The target is a DUF779 domain-containing protein.

Target sequence: MMVDKVTATEATLELIEFLKKKHGNELMFHQSGGCCDNSAANCYLSGELTIGPGDEYLGAIGGCPFYMSKSQYEYWKHTQLIIDVIDGHGGTFSLEGPEGKAFHTRSRVFTDEELAELSSAKN

Starting minibinder sequence: QLYSLKEQREIIEILMEAFKDDREVYRALKEFYDEFLRYEGSAEEFQRKHSAMFRYYRDYRELNQ

The predicted pose of the binder on its target:
């Protein structure tokens, strides 16, 4: 896979590693509703959120699977999600909140070349 | 740690009061509270389905010690 639908900053990878040490290696992410840019990405223990047919798998960050609802993905499939970390209380029930941190989603529009690559890779 | 249904109700109510000013958290808690009030199954099943909320309560409690 040459073009990632979701990526993570170094700060995000560091926080993921910290959470793995505290809670175990089996973590997962789900993008919150609303605007993907300047929004929350929620982090749970695997299995704490049921992933179903209405969810789209975008890839992995820090070895943790990342999902988004399909309905929201249809509005945002032209963008790459870039997961960053800010100070805050985290998203709803998100693991990083008690640490005074929040996973924070930035986005950028894919180039035409990236979109073509994503289409040819299929799925 | 398995909570009884009575404890689960109390936990949801505690979280709703604690996060009443956080719009997104409160809305999620309210939805789960409404689901809890309609729930007719076992405590274990409800807690497993909503494990993130009950884990969050445990984390919240530990930070306030």
């Amino acid at each position: 896979m040459m073009v990632d639908k979701v990526t993570a900053t170094e700060a995000t990878l560091e926080l993921i590693e910290f959470l793995k040490k505290k809670h175990g290696n089996e973590l997962m992410f789900h993008q919150s509703g609303g605007c993907c840019d300047n929004s929350a990405a929620n982090c749970y223990l695997s299995g704490e959120l049921t992933i179903g047919p209405g969810d789209e798998y975008l890839g992995a960050i820090g070895g943790c699977p990342f999902y988004m609802s399909k309905s929201q993905y249809e509005y945002w499939k032209h963008t790459q999600l870039i997961i960053d970390v800010i100070d805050g209380h985290g998203g709803t029930f998100s693991l990083e909140g008690p640490e005074g941190k929040a996973f924070h989603t930035r986005s950028r529009v894919f180039t035409d070349e990236e979109l073509a690559e994503l289409s040819s890779a299929k799925n | 740690q398995l909570y009884s249904l009575k404890e689960q109700r109390e936990i949801i109510e505690i979280l709703m009061e604690a996060f009443k000013d956080d719009r997104e958290v409160y809305r999620a808690l309210k939805e789960f509270y409404d689901e809890f009030l309609r729930y007719e199954g076992s405590a274990e099943e409800f807690q497993r389905k909503h494990s993130a909320m009950f884990r969050y309560y445990r984390d919240y409690r530990e930070l306030n010690q």

Every structure described here, and every rise, fall or lack of change in affinity, is computed rather than measured.

## Step 1: Positions 24 and 25

Two swaps come together in the binder's second helix, E to F at position 24 and V to M at position 25, and predicted affinity rises. E24 only grazes the target's T92, whereas F24 rests against the target's D37 and N38. M25 keeps valine's contact with target T92 and also reaches F93. Elsewhere, binder F19 meets target H89, binder Y56 gains a hydrogen bond to the H89 backbone and a contact with target G97, and binder R55 stops packing against target E48.

The larger nonpolar side chains probably cover these target loops better, though neither swap can be credited alone. Both enter the working design, the best variant so far and the basis for the next step.

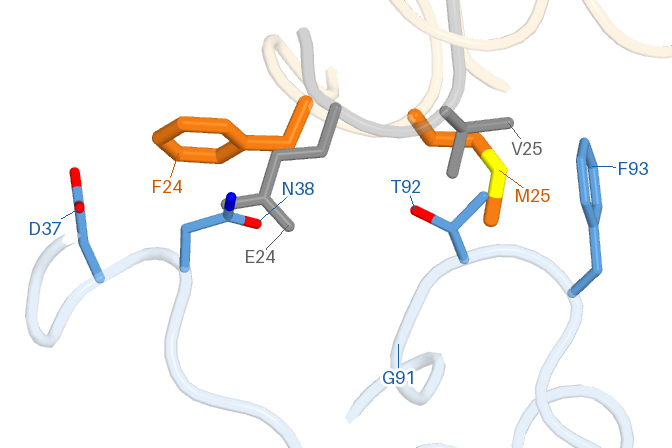
E to F at position 24 and V to M at position 25, with old side chains in gray, new ones in orange, and target D37, N38, G91, T92 and F93 in blue. Dashes in these pictures mark polar contacts in a single prediction; the text counts only contacts that most of the models share.

## Step 2: Position 15

Swapping L to M at position 15, in the first helix, raises predicted affinity. Neither side chain holds a steady contact with the target. Binder F24 picks up target C36 while binder M25 loses target T92, so the effect may be indirect, but the contacts do not explain it. M15 joins the working design.

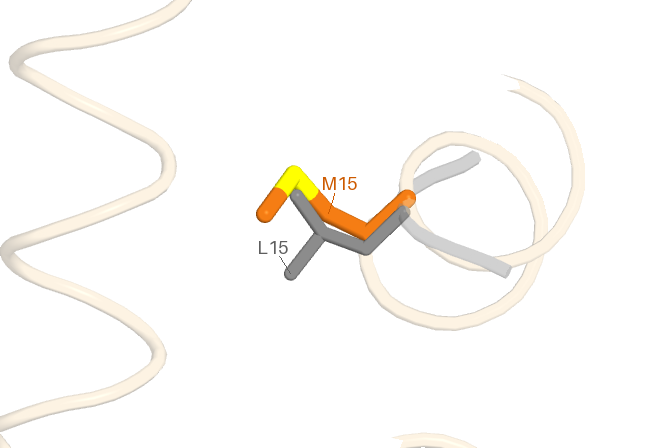
L to M at position 15, with no target residue near enough to be drawn.

## Step 3: Position 52

With A to L at position 52, in the third helix, predicted affinity falls sharply. Alanine sits against the target's Y44 and E48, and leucine touches both and adds F93. An extra contact is not necessarily a favorable one: where a methyl group already fits, a branched side chain may crowd its neighbors. The working design keeps A52.

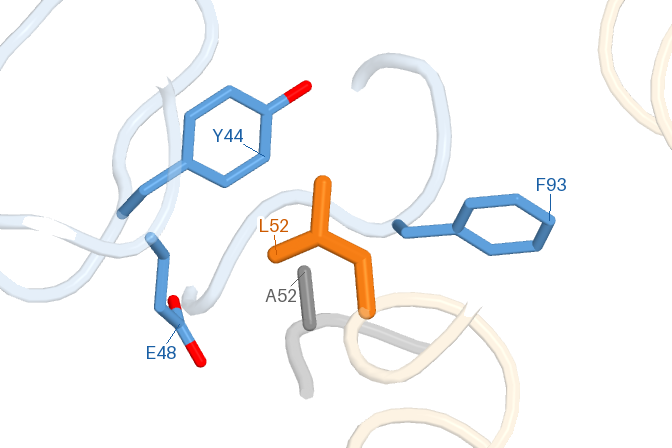
A to L at position 52, beside target Y44, E48 and F93.

## Step 4: Position 63

Near the end of the third helix, L to Y at position 63 brings a large fall in predicted affinity. Leucine lies against P98 and E99 in a target helix, while tyrosine holds only P98. The flat, rigid ring seems to match this surface less well than an aliphatic side chain, and L63 stays.

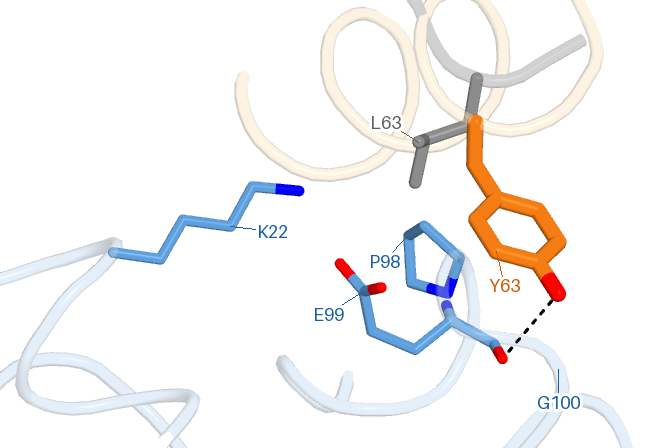
L to Y at position 63, with target K22, P98, E99 and G100.

## Step 5: Position 58

The swap is R to W at position 58, in the third helix, and predicted affinity falls steeply. R58 has no stable contact with the target, and the variant cannot be placed reliably, so contacts offer no explanation. Even a residue that does not grip the target may be costly to change. The swap is dropped.

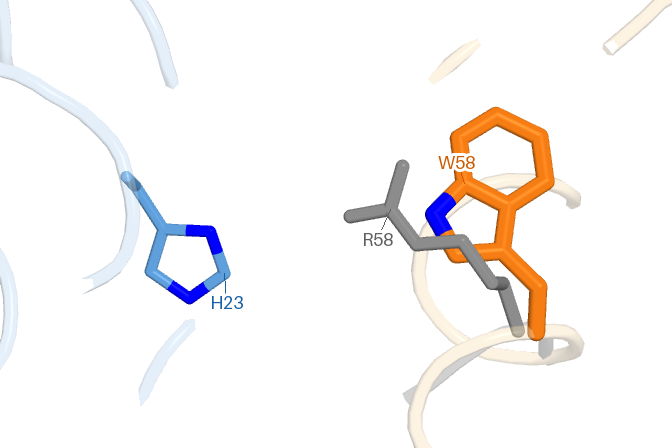
R to W at position 58, overlaid on the working design's pose near target H23.

## Step 6: Position 56, phenylalanine

Changing Y to F at position 56, also in the third helix, makes predicted affinity fall sharply. Tyrosine lies against the target's F93, S94, G97 and P98 and hydrogen-bonds to the backbone of H89. Phenylalanine retains only F93 and P98, and binder F19 loses target H89 as well.

The two side chains differ by just a hydroxyl, which suggests that its hydrogen bond helps seat the ring along the target loop. Y56 is retained.

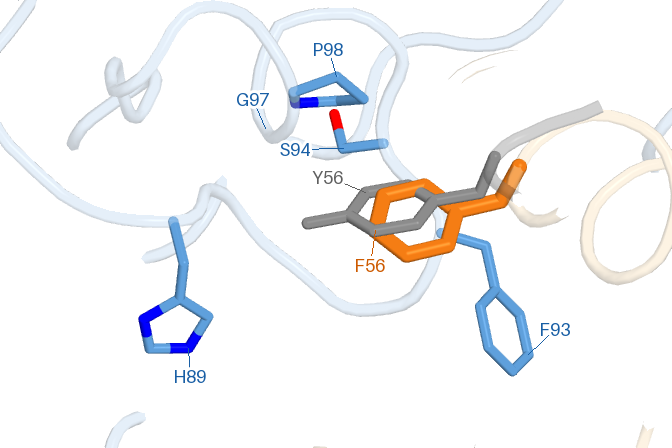
Y to F at position 56, among target H89, F93, S94, G97 and P98.

## Step 7: Position 56, glutamine

Next comes Y to Q at position 56, and predicted affinity falls a long way. Glutamine can form hydrogen bonds, but it is shorter and more flexible than tyrosine and has no ring to lay against target F93 and P98. That reading rests on chemistry alone, since the variant's binding position is uncertain. The working design is unchanged.

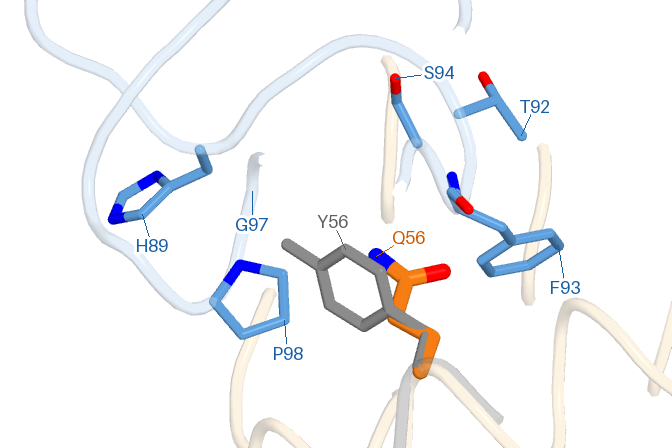
Y to Q at position 56, overlaid on the working design's pose with target H89, T92, F93, S94, G97 and P98.

## Step 8: Position 56, tryptophan

With Y to W at position 56, predicted affinity falls. Tryptophan preserves the packing against target F93, S94, G97 and P98, but hydrogen-bonds to the backbone of S94 instead of H89. Binder R55 gains packing with target L45 and E48, while binder F24 and M25 lose target C36 and F93, respectively. The bulkier ring may shift the binder at the second helix's expense, and tyrosine stays.

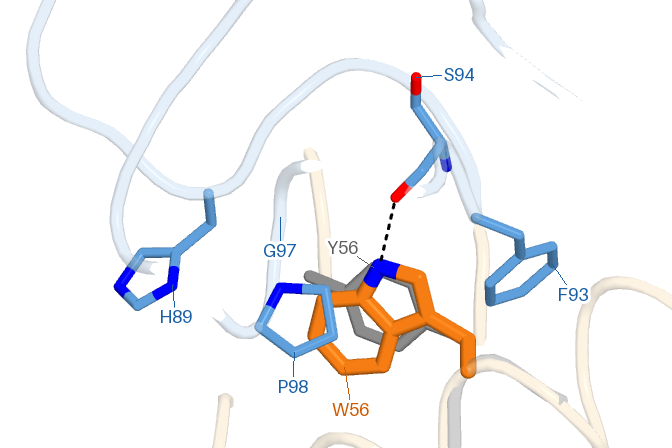
Y to W at position 56, with target H89, F93, S94, G97 and P98.

## Step 9: Position 53

Swapping M to I at position 53, in the third helix, lowers predicted affinity. Both residues touch the target's F93, so the contacts do not separate them. Possibly the flexible, unbranched methionine follows the ring more closely than isoleucine, which branches next to the backbone. M53 remains.

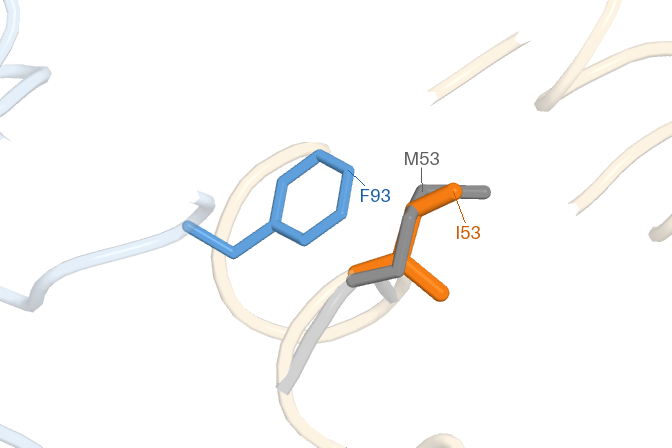
M to I at position 53, next to target F93.

## Step 10: Positions 51 and 53

This step pairs S to N at position 51 with M to W at position 53, and predicted affinity falls heavily. In the working design, S51 only brushes target E48, while M53 presses against target F93. The variant has no dependable binding position. Tryptophan may be too large for the space beside F93, but its effect cannot be separated from the asparagine's. Neither swap is kept.

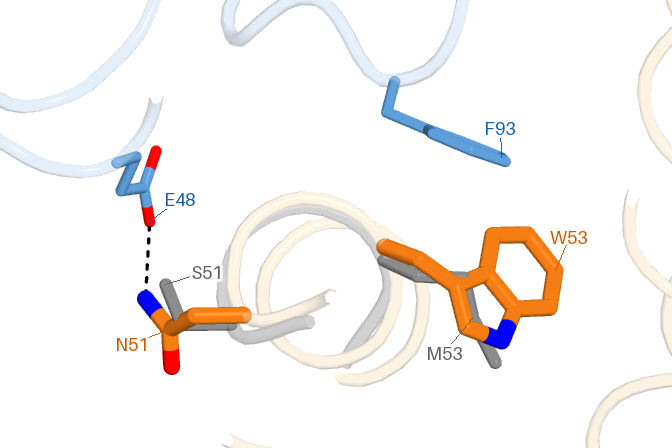
S to N at position 51 and M to W at position 53, with target E48 and F93.

## Step 11: Position 56, isoleucine

For Y to I at position 56, the fall in predicted affinity is large. The modelled complex is too uncertain to read new contacts from. Isoleucine is hydrophobic, but its side chain cannot bond to the target's H89 backbone and probably cannot span the surface that tyrosine covers. The working design keeps Y56.

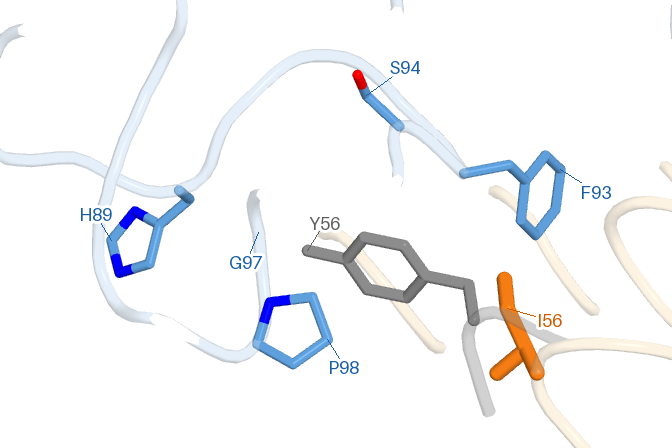
Y to I at position 56, shown with target H89, F93, S94, G97 and P98.

## Step 12: Positions 27 and 55

R to K at position 27, in the second helix, comes with R to E at position 55, in the third, and predicted affinity falls sharply. Binder R27 makes only glancing contact with target C36. Binder R55 does much more, forming a salt bridge with the target's E48, a hydrogen bond to its F93 backbone and a contact with its L95.

No reliable arrangement emerges for the variant. Putting a negative charge beside E48 is a likelier cause than the conservative lysine swap, although neither is tested alone. Both arginines stay.

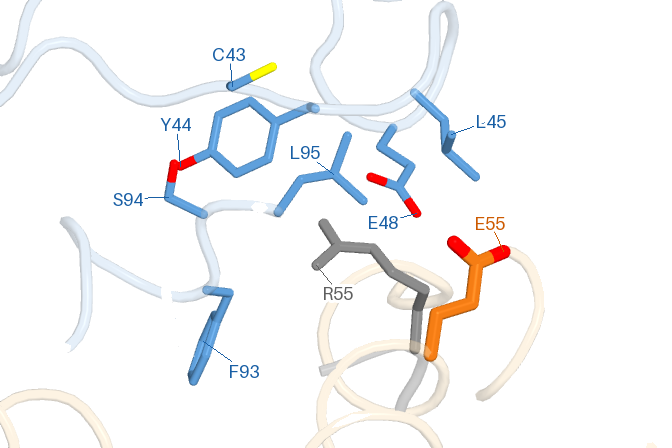
R to E at position 55, overlaid on the working design's pose with target residues including Y44, E48, F93 and L95.

## Step 13: Position 32

In the second helix, F to I at position 32 raises predicted affinity. F32 touches target F93 in the starting design but has no steady target contact in the working design, and isoleucine restores that contact. Binder M25 also regains target T92, while binder F19 loses target H89. The smaller side chain may fit more easily among the binder residues surrounding F93. I32 is carried forward.

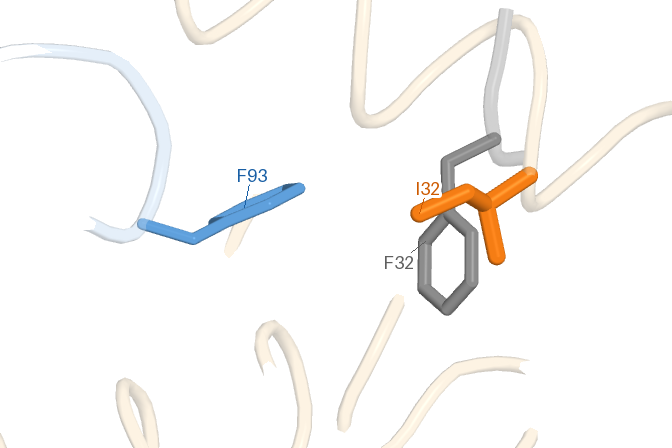
F to I at position 32, beside target F93.

## Step 14: Position 59

After D to F at position 59, in the third helix, predicted affinity falls. Aspartate touches only the target's P98, while phenylalanine also reaches its H23 and L95, and binder R55 adds packing with target L45 and E48. However, binder Y56, one helical turn away, loses its hydrogen bond to target H89 and its contacts with S94 and G97. The new ring appears to gain its contacts by unsettling a more valuable neighbor, and D59 stays.

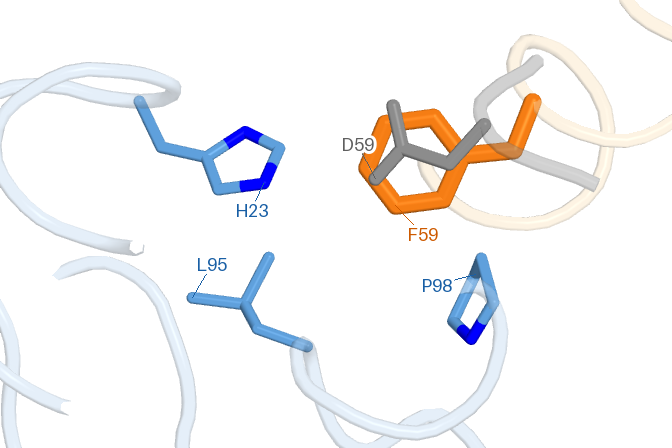
D to F at position 59, with target H23, L95 and P98.

## Step 15: Position 56, arginine

Y to R at position 56 lowers predicted affinity. Arginine still touches the target's F93 and P98, but gives up S94, G97 and the bond to the H89 backbone. Binder L63 comes away from target P98 and E99, although binder R55 gains packing with target E48. Length and hydrogen-bond donors apparently do not replace tyrosine's geometry, and the swap is set aside.

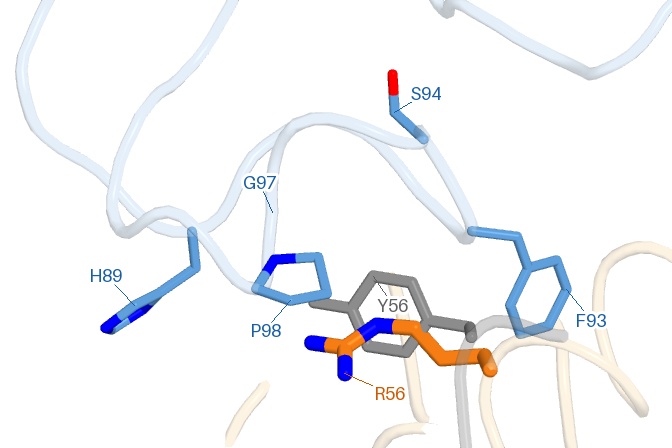
Y to R at position 56, among target H89, F93, S94, G97 and P98.

## Step 16: Position 56, serine

With Y to S at position 56, predicted affinity falls. Serine only skims target F93 and makes none of tyrosine's other contacts. Binder L63 loses target E99, while binder R55 settles against target L45 and E48. A hydroxyl this close to the binder's backbone presumably cannot reach target H89.

The contacts do not explain why serine and arginine cost less than phenylalanine, and the working design has also changed between those comparisons. Y56 remains.

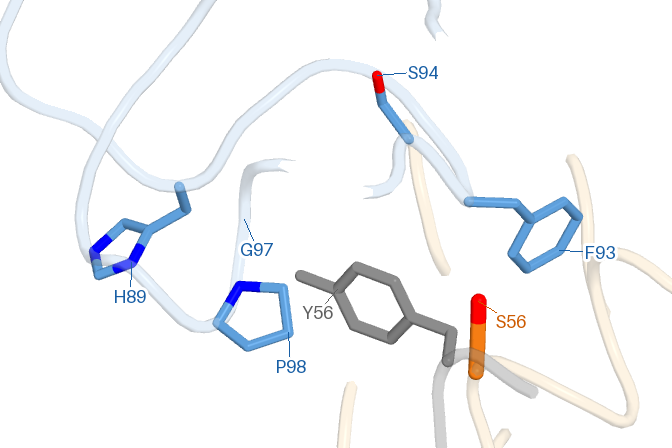
Y to S at position 56, with target H89, F93, S94, G97 and P98.

## Step 17: Position 60

Swapping Y to W at position 60, in the third helix, makes predicted affinity rise. Tyrosine hardly reaches the target's P98, whereas tryptophan rests against it. Proline rings often pair well with aromatic faces, and the broader indole probably closes the gap. Elsewhere, binder F19 returns to target H89, and D22, in a binder loop, both touches and hydrogen-bonds to that histidine. W60 enters the working design.

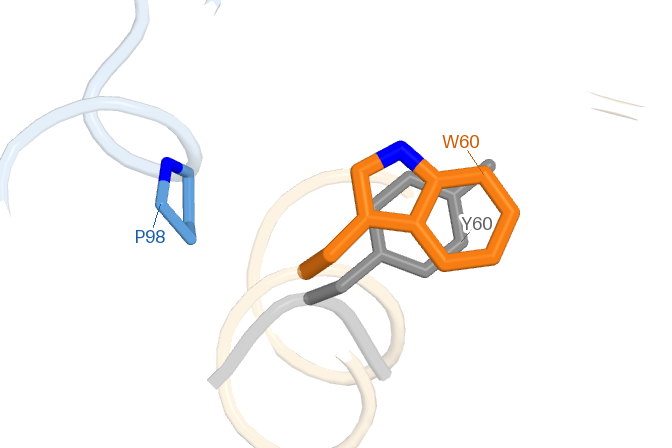
Y to W at position 60, next to target P98.

## The final design

The best design of the series carries L to M at position 15, E to F at position 24, V to M at position 25, F to I at position 32 and Y to W at position 60. Its predicted affinity is far above the starting design's, and its interface is modelled with confidence.

Final sequence: QLYSLKEQREIIEIMMEAFKDDRFMYRALKEIYDEFLRYEGSAEEFQRKHSAMFRYYRDWRELNQ

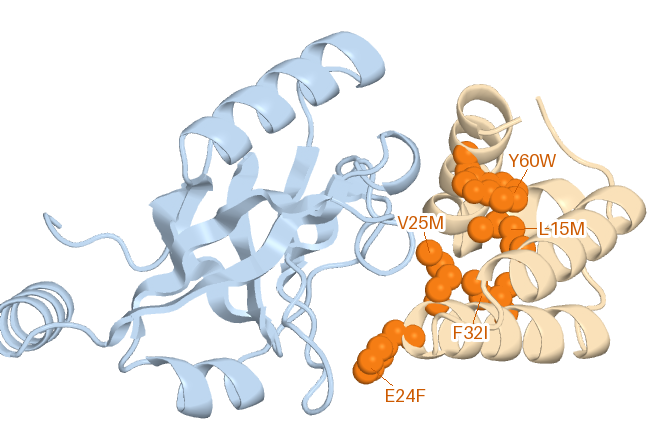
The whole final complex, with the target in pale blue, the binder in pale orange and side chains that differ from the start as orange spheres.

## What this target wants from a binder

The predictions favor a close-fitting nonpolar pocket around the target's F93, built from binder M25, A28, L29, I32, M53 and Y56. Shape appears to matter more than bulk, since isoleucine outperforms phenylalanine at position 32 but trails methionine at position 53.

They also favor keeping two polar anchors on the binder. Tyrosine at position 56 combines broad packing with a hydrogen bond to the target's H89 backbone, and it outranks every replacement tried. Arginine at position 55 pairs with target E48 and bonds to the F93 backbone, though its only test is a double swap.

Around this center, the preferred binder sets W60, L63 and a compact D59 against target P98, F19 and D22 against target H89, and F24 against target D37. It keeps a small alanine at position 52, facing target Y44 and E48.

The predictions argue against replacing binder Y56, adding bulk at positions 52 or 59, putting tyrosine at position 63 and, probably, reversing the charge at position 55. They also prefer methionine to leucine at position 15 and arginine to tryptophan at position 58, so positions without steady target contacts deserve care too.